Edits to an antibody Fv directed at a Borreliella garinii DUF276 protein

The surface that the binder covers on its target, a DUF276 domain-containing protein from Borreliella garinii, is largely helical, with an adjoining loop and a short stretch of strand. All structures and outcomes here come from computational prediction, and none is measured in an assay.

Target sequence: MKKTYKFSLGKKKYAYLKAIYKTEAKDAIYKEIDTQIRDIYNKILTEKYIEMGTSLRYQDFLAPVSIIRGIKELRIGTCIKSDDTKKITELSESEFTFNKDENTKENEIIIFDTKKRLLINRE

Starting Fv: VH: EVQLVESGPGLVKPSETLSLTCTVSRFSSSFDFWTWIRQPPGKGLEWIGGIFPSGFTLYSSWAKSRVTISVDTSKNQFSLKLSSVTAADTAVYYCARLLIIGFGSSNGLDLWGQGTLVTVSS VL: DIQMTQSPSSLSASVGDRVTITCQSIKSNSEIFVGWYQQKPGKAPKLLIYETSILYSGVPSRFSGSGSGTDFTLTISSLQPEDFATYYCAGEDFVSVHTTFGQGTKVEIK

Predicted starting complex, target first:
Amino acid sequence: MKKTYKFSLGKKKYAYLKAIYKTEAKDAIYKEIDTQIRDIYNKILTEKYIEMGTSLRYQDFLAPVSIIRGIKELRIGTCIKSDDTKKITELSESEFTFNKDENTKENEIIIFDTKKRLLINRE
Amino acid sequence: EVQLVESGPGLVKPSETLSLTCTVSRFSSSFDFWTWIRQPPGKGLEWIGGIFPSGFTLYSSWAKSRVTISVDTSKNQFSLKLSSVTAADTAVYYCARLLIIGFGSSNGLDLWGQGTLVTVSS
Amino acid sequence: DIQMTQSPSSLSASVGDRVTITCQSIKSNSEIFVGWYQQKPGKAPKLLIYETSILYSGVPSRFSGSGSGTDFTLTISSLQPEDFATYYCAGEDFVSVHTTFGQGTKVEIK
């Protein structure tokens, strides 16, 4: 359901996202796994996380990504900033929390950018 | 114990939209994948697609153009809409659960509803 | 979508017989896992075997599943009267839960 607020009352927050996985999959499958993870994130983010006040639930991503049989371990990293001035590569690992929800206030909206602020790493 | 019950009209006219709801006694986990399967009279099982509580959907290739699966976790329901039906869509429709039990591991379709017959007829 | 070809389409057997049903995947570019389901007339299917060889809770040990690659088998070691039913294999894609059922095998009393 879409909510309409006056823009002058909303506060933007910017999400930096990581998906870190382990795999026993060989060679040619890595690109397919990465592509599927990115597609899952894009679909959930464009369909569920469109309303102001929506908290970021890490299990929304963990459960569908866990379906990929090549994945043996998965961690969902999040870092929420008040601006988007840093590149994701400039953030240290200590700035991320893993496998925890990010709560938002009713007047806050989380802005996502899976091209610039989503990293998918194999360990 | 989780139970599933299909509901909706048993008769749908050609070219209209078939609409079904599956009521679940509880959504027990974000890892439950809720599916629709159909079986035309005297024929085999045909997987349609499914949905996670997060809203993430998967569809069989034939279903992508005609099927929408949605979920309302506040009502313990997920639904199927199949557009532009013909007589070929006459079938018993089942809802079922696939439970993810670990990374890359599932129990298969371990829980099924009783099924509901939908007939497409003028 | 993967395709699953199941054989035979039907068979007749006596109580006590060993029954073997096979299922073969087409377009085996990816690894698949197979589930096996039993369905009696007028009833929903029941899960027997998941992840190719793991027996679902409460299913009698006379049922077993095996296979790898493109070829998969359900075996009933000693057929019982309650086992006369239609059996389906279901293949799952490696990267997703896309499921494709085989055509089914009807096991009838001889």
């Amino acid at each position: 359901m879409k909510k309409t607020y006056k823009f002058s009352l909303g506060k933007k927050k910017y999400a930096y996202l990581k998906a870190i996985y382990k795999t026993e999959a060989k060679d040619a499958i890595y690109k397919e796994i990465d592509t599927q993870i990115r597609d899952i994130y894009n679909k959930i983010l464009t369909e569920k996380y469109i309303e102001m006040g929506t908290s970021l639930r890490y299990q929304d991503f963990l459960a569908p990504v866990s379906i990929i049989r090549g994945i043996k371990e998965l961690r969902i990293g999040t870092c929420i900033k008040s601006d988007d001035t840093k590149k994701i590569t400039e953030l240290s690992e200590s700035e991320f929390t893993f496998n925890k929800d990010e709560n938002t206030k009713e007047n806050e909206i989380i802005i996502f950018d899976t091209k610039k602020r989503l990293l998918i790493n194999r360990e | 114990e989780v139970q599933l019950v299909e509901s909706g009209p048993g008769l749908v006219k050609p070219s209209e939209t078939l609409s079904l709801t599956c009521t679940v006694s509880r959504f027990s986990s974000s890892f439950d994948f809720w599916t629709w399967i159909r079986q035309p009279p005297g024929k085999g099982l045909e997987w349609i697609g499914g949905i996670f509580p997060s809203g993430f959907t998967l569809y069989s290739s034939w279903a992508k153009s005609r099927v929408t699966i949605s979920v309302d976790t506040s009502k313990n329901q997920f639904s199927l809409k199949l557009s532009s039906v013909t007589a070929a869509d006459t079938a018993v429709y089942y809802c079922a659960r696939l439970l993810i039990i670990g990374f890359g591991s599932s129990n298969g379709l371990d829980l099924w509803g009783q099924g509901t017959l939908v007939t497409v007829s003028s | 979508d993967i395709q699953m070809t199941q054989s035979p389409s039907s068979l007749s057997a006596s109580v006590g017989d060993r029954v073997t049903i096979t299922c073969q995947s087409i377009k085996s570019n990816s690894e698949i896992f197979v589930g096996w389901y039993q369905q009696k007339p007028g009833k929903a299917p029941k899960l027997l075997i998941y992840e190719t060889s793991i027996l679902y809770s409460g299913v009698p040990s006379r049922f077993s599943g095996s296979g790898s690659g493109t070829d998969f088998t359900l075996t009933i070691s000693s057929l019982q009267p309650e086992d006369f039913a239609t059996y389906y294999c279901a293949g799952e894609d490696f990267v997703s839960v896309h499921t494709t059922f085989g055509q089914g095998t009807k096991v009838e009393i001889k």

Binder residues are marked HC (heavy chain) or LC (light chain), and unmarked residues belong to the target. Numbering runs sequentially along each chain and follows no antibody scheme. Each variant is made from and compared with the reference, the best design so far, which is initially the starting Fv.

(1) The variant with HC Ser30→Met and HC Phe103→Ile is predicted to engage the target more strongly than the reference does. HC Met30 packs against Gln59 where the serine forms a hydrogen bond. In CDR-H3, HC Ile103 gives up Leu62 and Ser66, keeps Lys72, Glu73 and Leu74, and reaches Ile71. LC Phe94 also picks up Ala25. Closer nonpolar packing may explain the gain, though neither edit is tested alone. This variant becomes the reference.

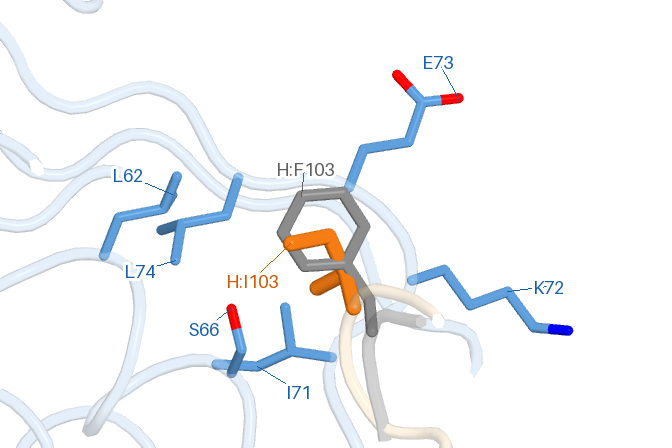
HC Phe103→Ile beside Leu62, Ser66 and Ile71 to Leu74, with the old side chain gray, the new one orange and target residues blue. Here and below, any dashes link polar atoms that lie close in one sampled model; the text counts only contacts that most of the models share.

(2) One would expect the variant with HC Ser54→Gly and HC Thr57→Ala to bind about as tightly as the reference. HC Gly54 keeps the backbone hydrogen bond to Lys48 but no longer meets Asp60, and HC Ala57 loses the threonine's hydrogen bonds to Lys43. These small polar CDR-H2 side chains appear to contribute little here. The reference is unchanged.

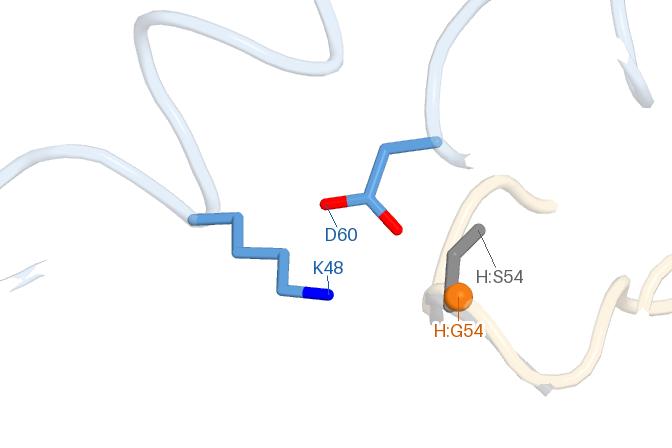
HC Ser54→Gly with target Lys48 and Asp60.

(3) As for HC Phe56→Pro with LC Glu92→Gln, the binder ends up with weaker predicted binding. HC Phe56 lies across Ile40, Lys43, Ile44 and Pro64, whereas proline reaches only Ile44 and Pro64. Neutral LC Gln92 cannot keep the salt bridge to Arg69. Either the reduced hydrophobic cover or the missing charge could be responsible, and both edits are dropped.

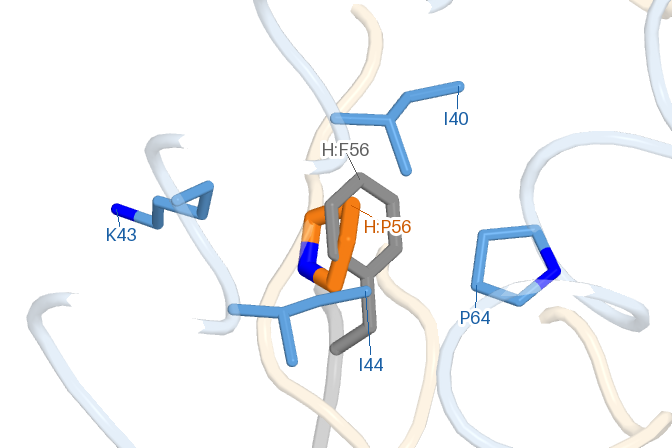
HC Phe56→Pro with target Ile40, Lys43, Ile44 and Pro64.

(4) When it comes to HC Phe56→Glu with LC Phe33→Trp, predicted binding gets far worse. No reliable bound structure emerges, so only the former contacts offer a guide. Glutamate would bring a charge onto the greasy patch around Ile40 and Ile44, and tryptophan would add bulk where LC Phe33 rests against Arg69. The reference stands.

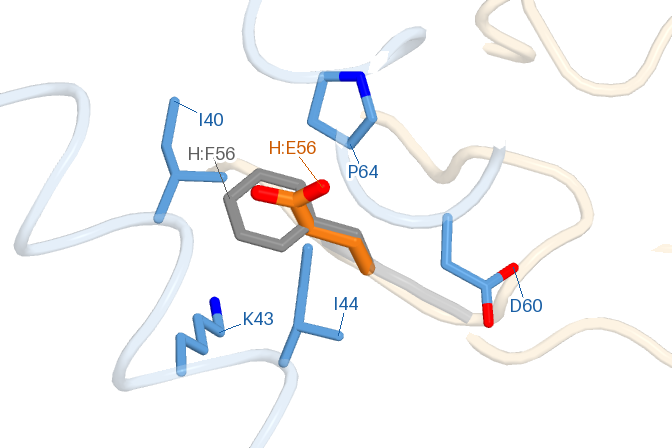
HC Phe56→Glu, laid onto the earlier design's pose, with target Ile40, Lys43, Ile44, Asp60 and Pro64.

(5) The next edits are HC Phe52→Trp, HC Gly102→Asn and LC Asp93→Tyr, and predicted binding worsens sharply. The complex cannot be modelled with confidence. In the reference, HC Phe52 sits on Ala63, Pro64 and Ile67, while HC Gly102 and LC Asp93 only graze Ser66 and Arg69, respectively. Every edit enlarges a side chain, so crowding is plausible. None is kept.

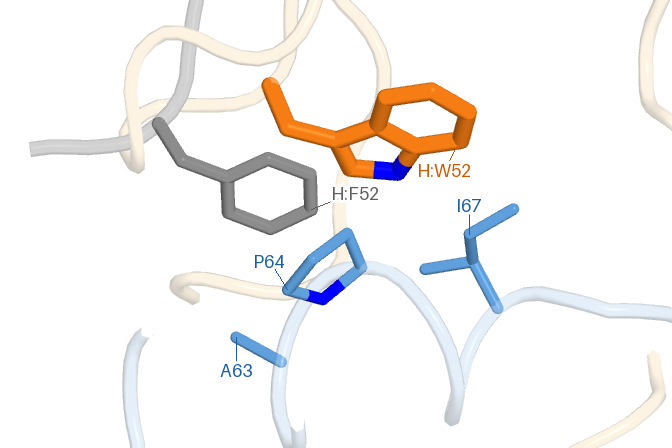
HC Phe52→Trp with target Ala63, Pro64 and Ile67.

(6) Once HC Phe33→Ser and LC Val95→Thr are made, the modelled interaction is undermined. HC Ser33 loses the ring's contact with Ile67. LC Thr95 still packs against Glu32 and Ile33 and adds a backbone hydrogen bond to Gln36, while HC Thr57 loses its backbone bond to Lys43. Placing polar groups beside the target's isoleucines probably costs hydrophobic burial. The reference is retained.

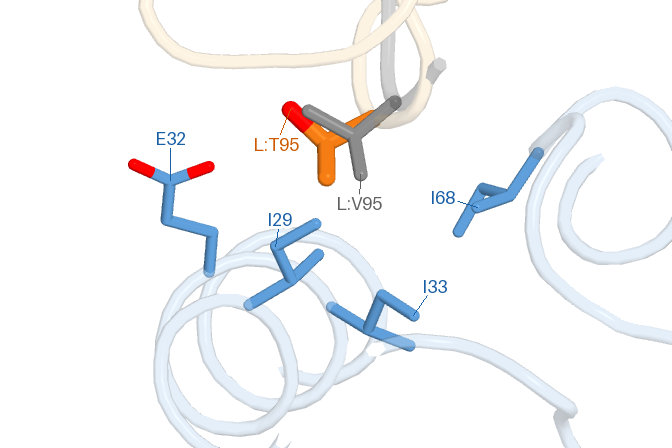
LC Val95→Thr with target Ile29, Glu32, Ile33 and Ile68.

(7) The variant with HC Gly104→Gln, HC Ser106→Glu and LC Phe33→Leu is predicted to engage the target far less strongly than the reference does. HC Gln104 adds hydrogen bonds to the backbone from Ser66 to Ile68 and packs against Arg69, as LC Leu33 continues to do. However, Arg69 loses both its hydrogen bond from HC position 106 and its salt bridge with LC Glu51. The new bonds apparently cannot offset a disturbed Arg69 site, and the variant is discarded.

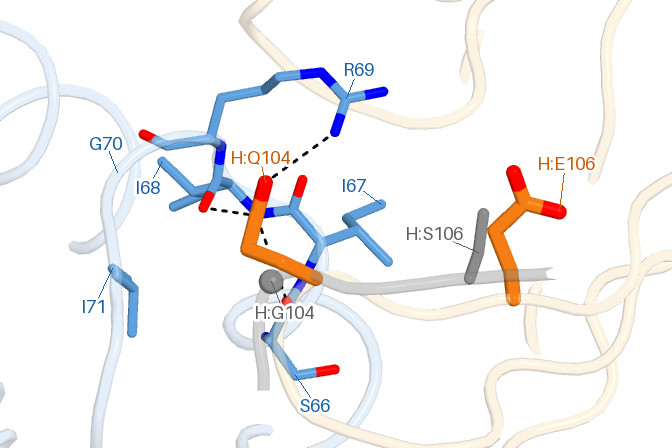
HC Gly104→Gln and HC Ser106→Glu with target Ser66 to Ile71.

(8) One would expect the variant with HC Ser105→Gly and HC Asn107→Arg to bind more tightly than the reference. Where the asparagine has no stable contact, HC Arg107 hydrogen-bonds to the Ile67 backbone and packs against Ile67 and Arg69. Its reach seems to outweigh the like charge of Arg69 and the lost bond between that residue and HC Ser106. HC Ile103 trades Lys72 and Glu73 for Ser66. HC Gly105 remains peripheral but might help by loosening the loop. Both edits enter the reference.

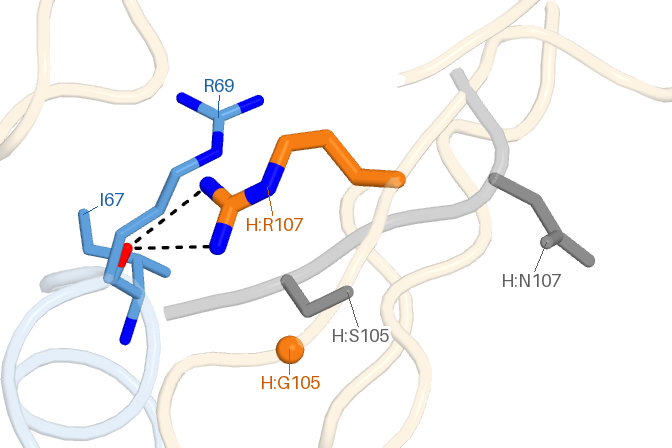
HC Asn107→Arg and HC Ser105→Gly with target Ile67 and Arg69, the old binder laid onto the new pose.

(9) As for HC Ser54→Thr with HC Ile103→Asp, the binder ends up with about the same predicted affinity. HC Thr54 reproduces the serine's contacts with Lys48 and Asp60. HC Asp103 leaves Ser66, Ile71 and Leu74 to pack against Lys72 and hydrogen-bond to the Glu73 backbone, while HC Gly104 loses its bond to Ser66. Polar contacts along the strand may compensate for the lost packing. The reference is unchanged.

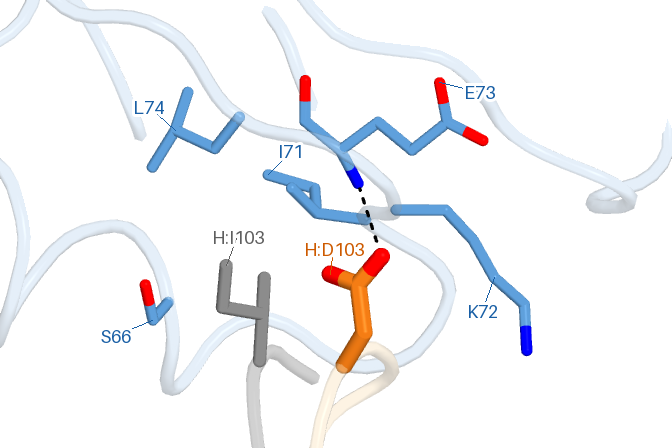
HC Ile103→Asp with target Ser66 and Ile71 to Leu74.

(10) When it comes to HC Ser54→Gly, HC Leu58→His and LC Phe94→Ile, predicted binding gets worse. In CDR-L3, LC Ile94 keeps Ile29 and the backbone bond to Arg69 but falls short of Ala25 and Gly70. HC Gly54 gives up Asp60, and HC His58 loses a marginal contact with Ile67. Since the glycine is tolerated in variant 2, the other edits are likelier causes. None is carried forward.

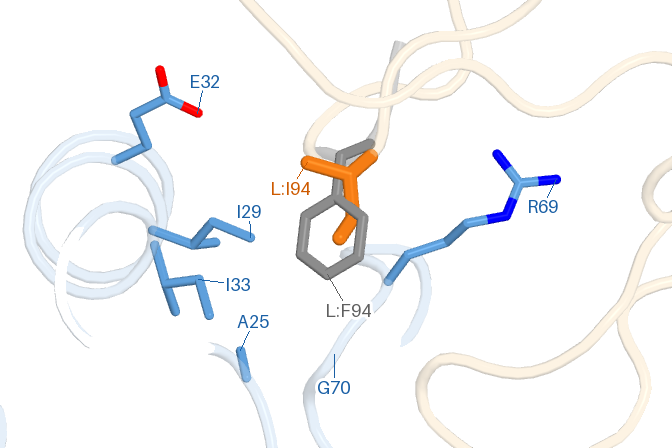
LC Phe94→Ile with target Ala25, Ile29, Glu32, Ile33, Arg69 and Gly70.

(11) The edits considered here are HC Arg107→Trp, LC Glu51→Asp and LC Phe94→Trp, and predicted binding worsens greatly. LC Asp51 preserves the salt bridge to Arg69, and LC Trp94 adds Ile33 to the phenylalanine's contacts, although LC Val95 loses Glu32. HC Trp107 touches only Arg69, forfeiting the packing and hydrogen bond at Ile67. That is the clearest loss, though it may not explain the whole decline. The reference stands.

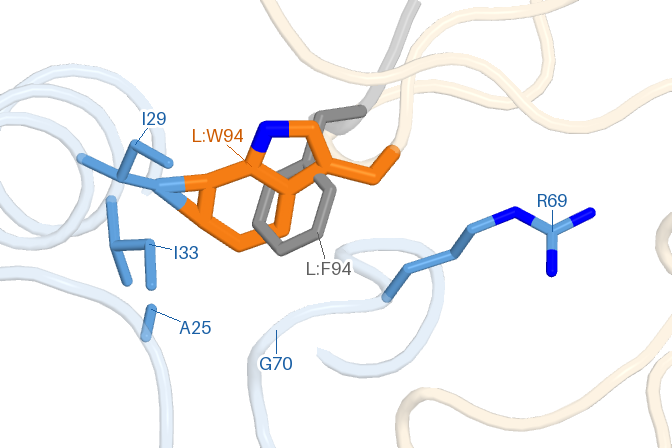
LC Phe94→Trp with target Ala25, Ile29, Ile33, Arg69 and Gly70.

(12) Once HC Phe31→Tyr and HC Phe56→Ser are made, the modelled interaction is severely undermined. No dependable binding arrangement is found. Serine is presumably too small and polar to cover Ile40, Ile44 and Pro64, and tyrosine would add a hydroxyl where HC Phe31 meets Leu62, Ala63 and Ser66. Both edits are set aside.

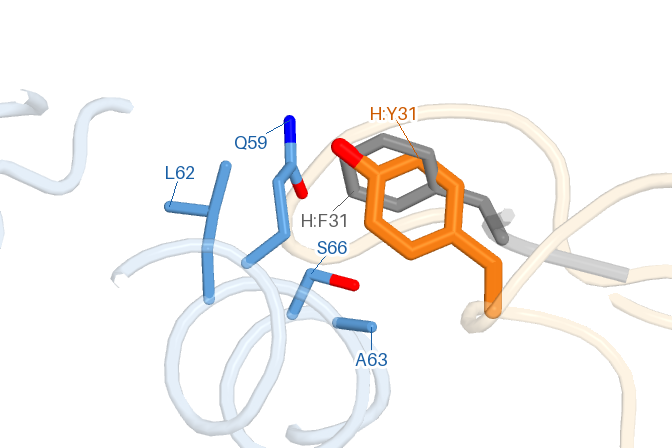
HC Phe31→Tyr with target Gln59, Leu62, Ala63 and Ser66.

(13) The variant with HC Gly104→Leu, HC Arg107→Asn and LC Phe94→Trp is predicted to engage the target far less strongly than the reference does. Its placement on the target is uncertain. Earlier references accommodate HC Asn107, so that reversion alone seems insufficient. HC Gly104 bonds backbone to backbone with Ser66, an approach that may leave little room for a side chain, and LC Trp94 adds bulk near Arg69. The reference is retained.

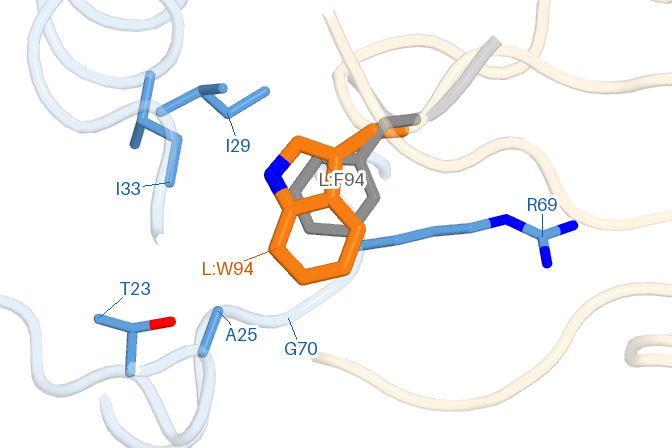
LC Phe94→Trp with target Thr23, Ala25, Ile29, Ile33, Arg69 and Gly70.

(14) One would expect the variant with HC Thr57→Tyr, HC Ile103→Leu and HC Arg107→Tyr to bind far more weakly than the reference. HC Tyr57 gains a hydrogen bond to Glu47, and HC Leu103 adds Lys72 and Glu73 to its contacts. HC Tyr107, however, finds no lasting partner, and LC Phe94 loses Ala25, Gly70 and its backbone bond to Arg69. Gains at the rim apparently do not repay losses around the central loop. The variant is discarded.

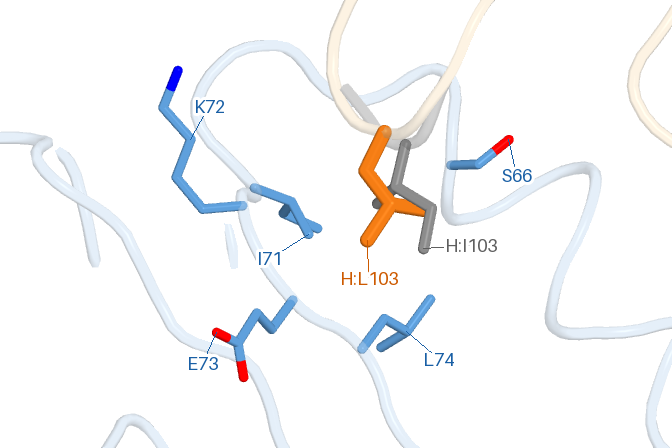
HC Ile103→Leu with target Ser66 and Ile71 to Leu74.

(15) As for HC Phe52→Tyr, HC Phe56→Gln and HC Thr57→Gln, the binder ends up with much weaker predicted binding. The model settles on no trustworthy complex. HC Thr57 only brushes Lys43, but the phenylalanines together cover Ile40, Ile44, Ala63, Pro64 and Ile67. Making both more polar probably suits this surface poorly. The reference is unchanged.

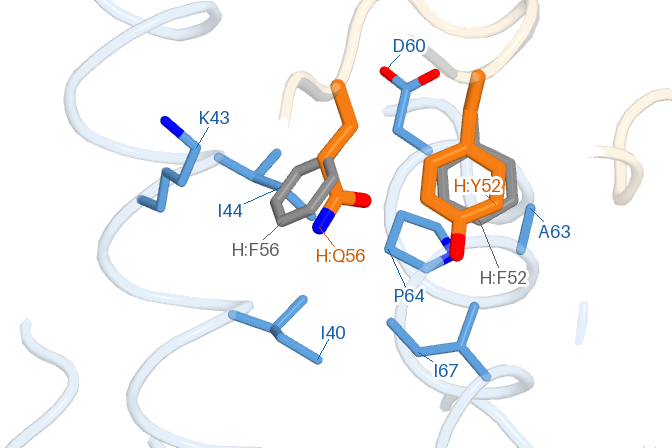
HC Phe56→Gln and HC Phe52→Tyr, laid onto the earlier design's pose, with target Ile40, Lys43, Ile44, Asp60, Ala63, Pro64 and Ile67.

(16) When it comes to HC Ser54→Val, HC Ser106→Arg and LC Val95→Leu, predicted binding gets better. HC Val54 keeps Lys48 and Asp60 and extends the nonpolar packing to Pro64. LC Leu95 retains Glu32, exchanges Ile68 for Ile33 and forms a backbone hydrogen bond to Gln36, while LC Phe94 loses Ala25. HC Arg106, like the serine, has no stable contact. The aliphatic edits are the likelier contributors, but none is isolated. All three join the reference.

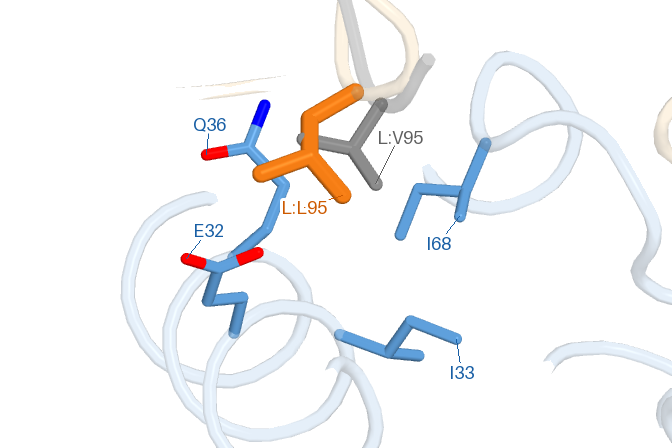
LC Val95→Leu with target Glu32, Ile33, Gln36 and Ile68.

(17) The edits reported here are HC Val54→Gly and LC Asn29→Ser, and predicted binding worsens. LC position 29 makes no persistent contact in either form. HC Gly54 keeps the backbone bond to Lys48 but loses Asp60 and Pro64. The contrast with variant 2 suggests that valine supplies useful packing on Pro64 that serine does not. Neither edit is kept.

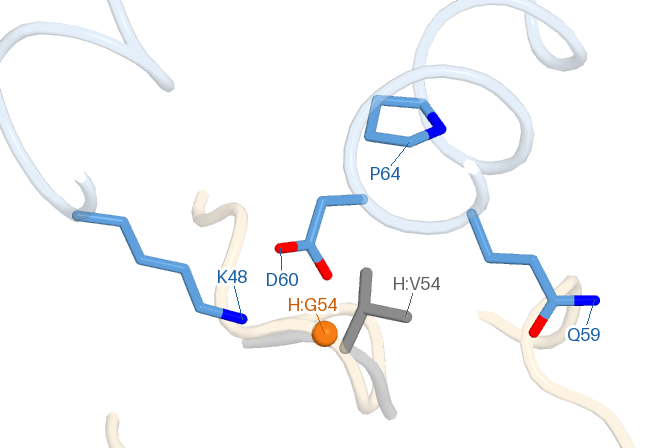
HC Val54→Gly with target Lys48, Gln59, Asp60 and Pro64.

Variant 16 is the best design overall, with a confidently modelled interface and far better predicted binding than the starting Fv. It carries HC Met30, Val54, Ile103, Gly105, Arg106 and Arg107, together with LC Leu95.

Final Fv: VH: EVQLVESGPGLVKPSETLSLTCTVSRFSSMFDFWTWIRQPPGKGLEWIGGIFPVGFTLYSSWAKSRVTISVDTSKNQFSLKLSSVTAADTAVYYCARLLIIGIGGRRGLDLWGQGTLVTVSS VL: DIQMTQSPSSLSASVGDRVTITCQSIKSNSEIFVGWYQQKPGKAPKLLIYETSILYSGVPSRFSGSGSGTDFTLTISSLQPEDFATYYCAGEDFLSVHTTFGQGTKVEIK

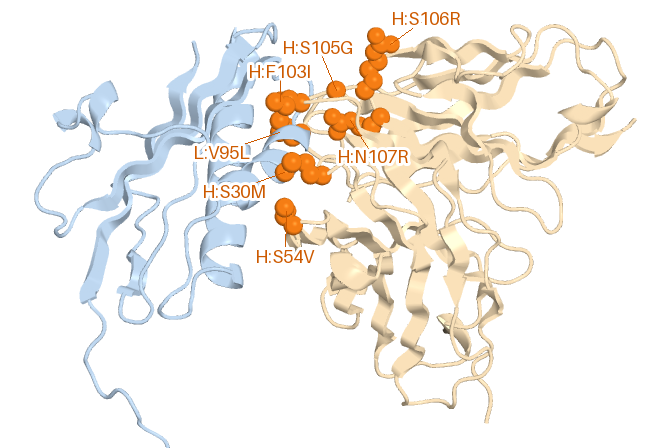
The final complex, with the target pale blue, the binder pale orange and side chains that differ from the start as orange spheres.

The predictions favor hydrophobic cover over the target's helices: HC Phe56 on Ile40, Ile44 and Pro64, HC Phe52 on Ala63, Pro64 and Ile67, and HC Phe31 on Leu62 and Ala63. Aliphatic side chains at HC 30, HC 54 and LC 95 fill out the edges. Around Arg69, they favor the acidic LC Glu51 and LC Glu92, the rings of LC Phe33 and LC Phe94, and a long hydrogen-bond donor, HC Arg107, reaching the Ile67 backbone. Glycine at HC 104 suits the close approach to Ser66, whereas HC 103 appears to accept either nonpolar or polar contacts.

The predictions disfavor polar residues or proline at HC 56, side chains at HC 104, aromatics at HC 107, larger rings in place of the interface phenylalanines, and new contacts gained at the expense of those around Arg69. Because every variant combines edits, these preferences remain inferences.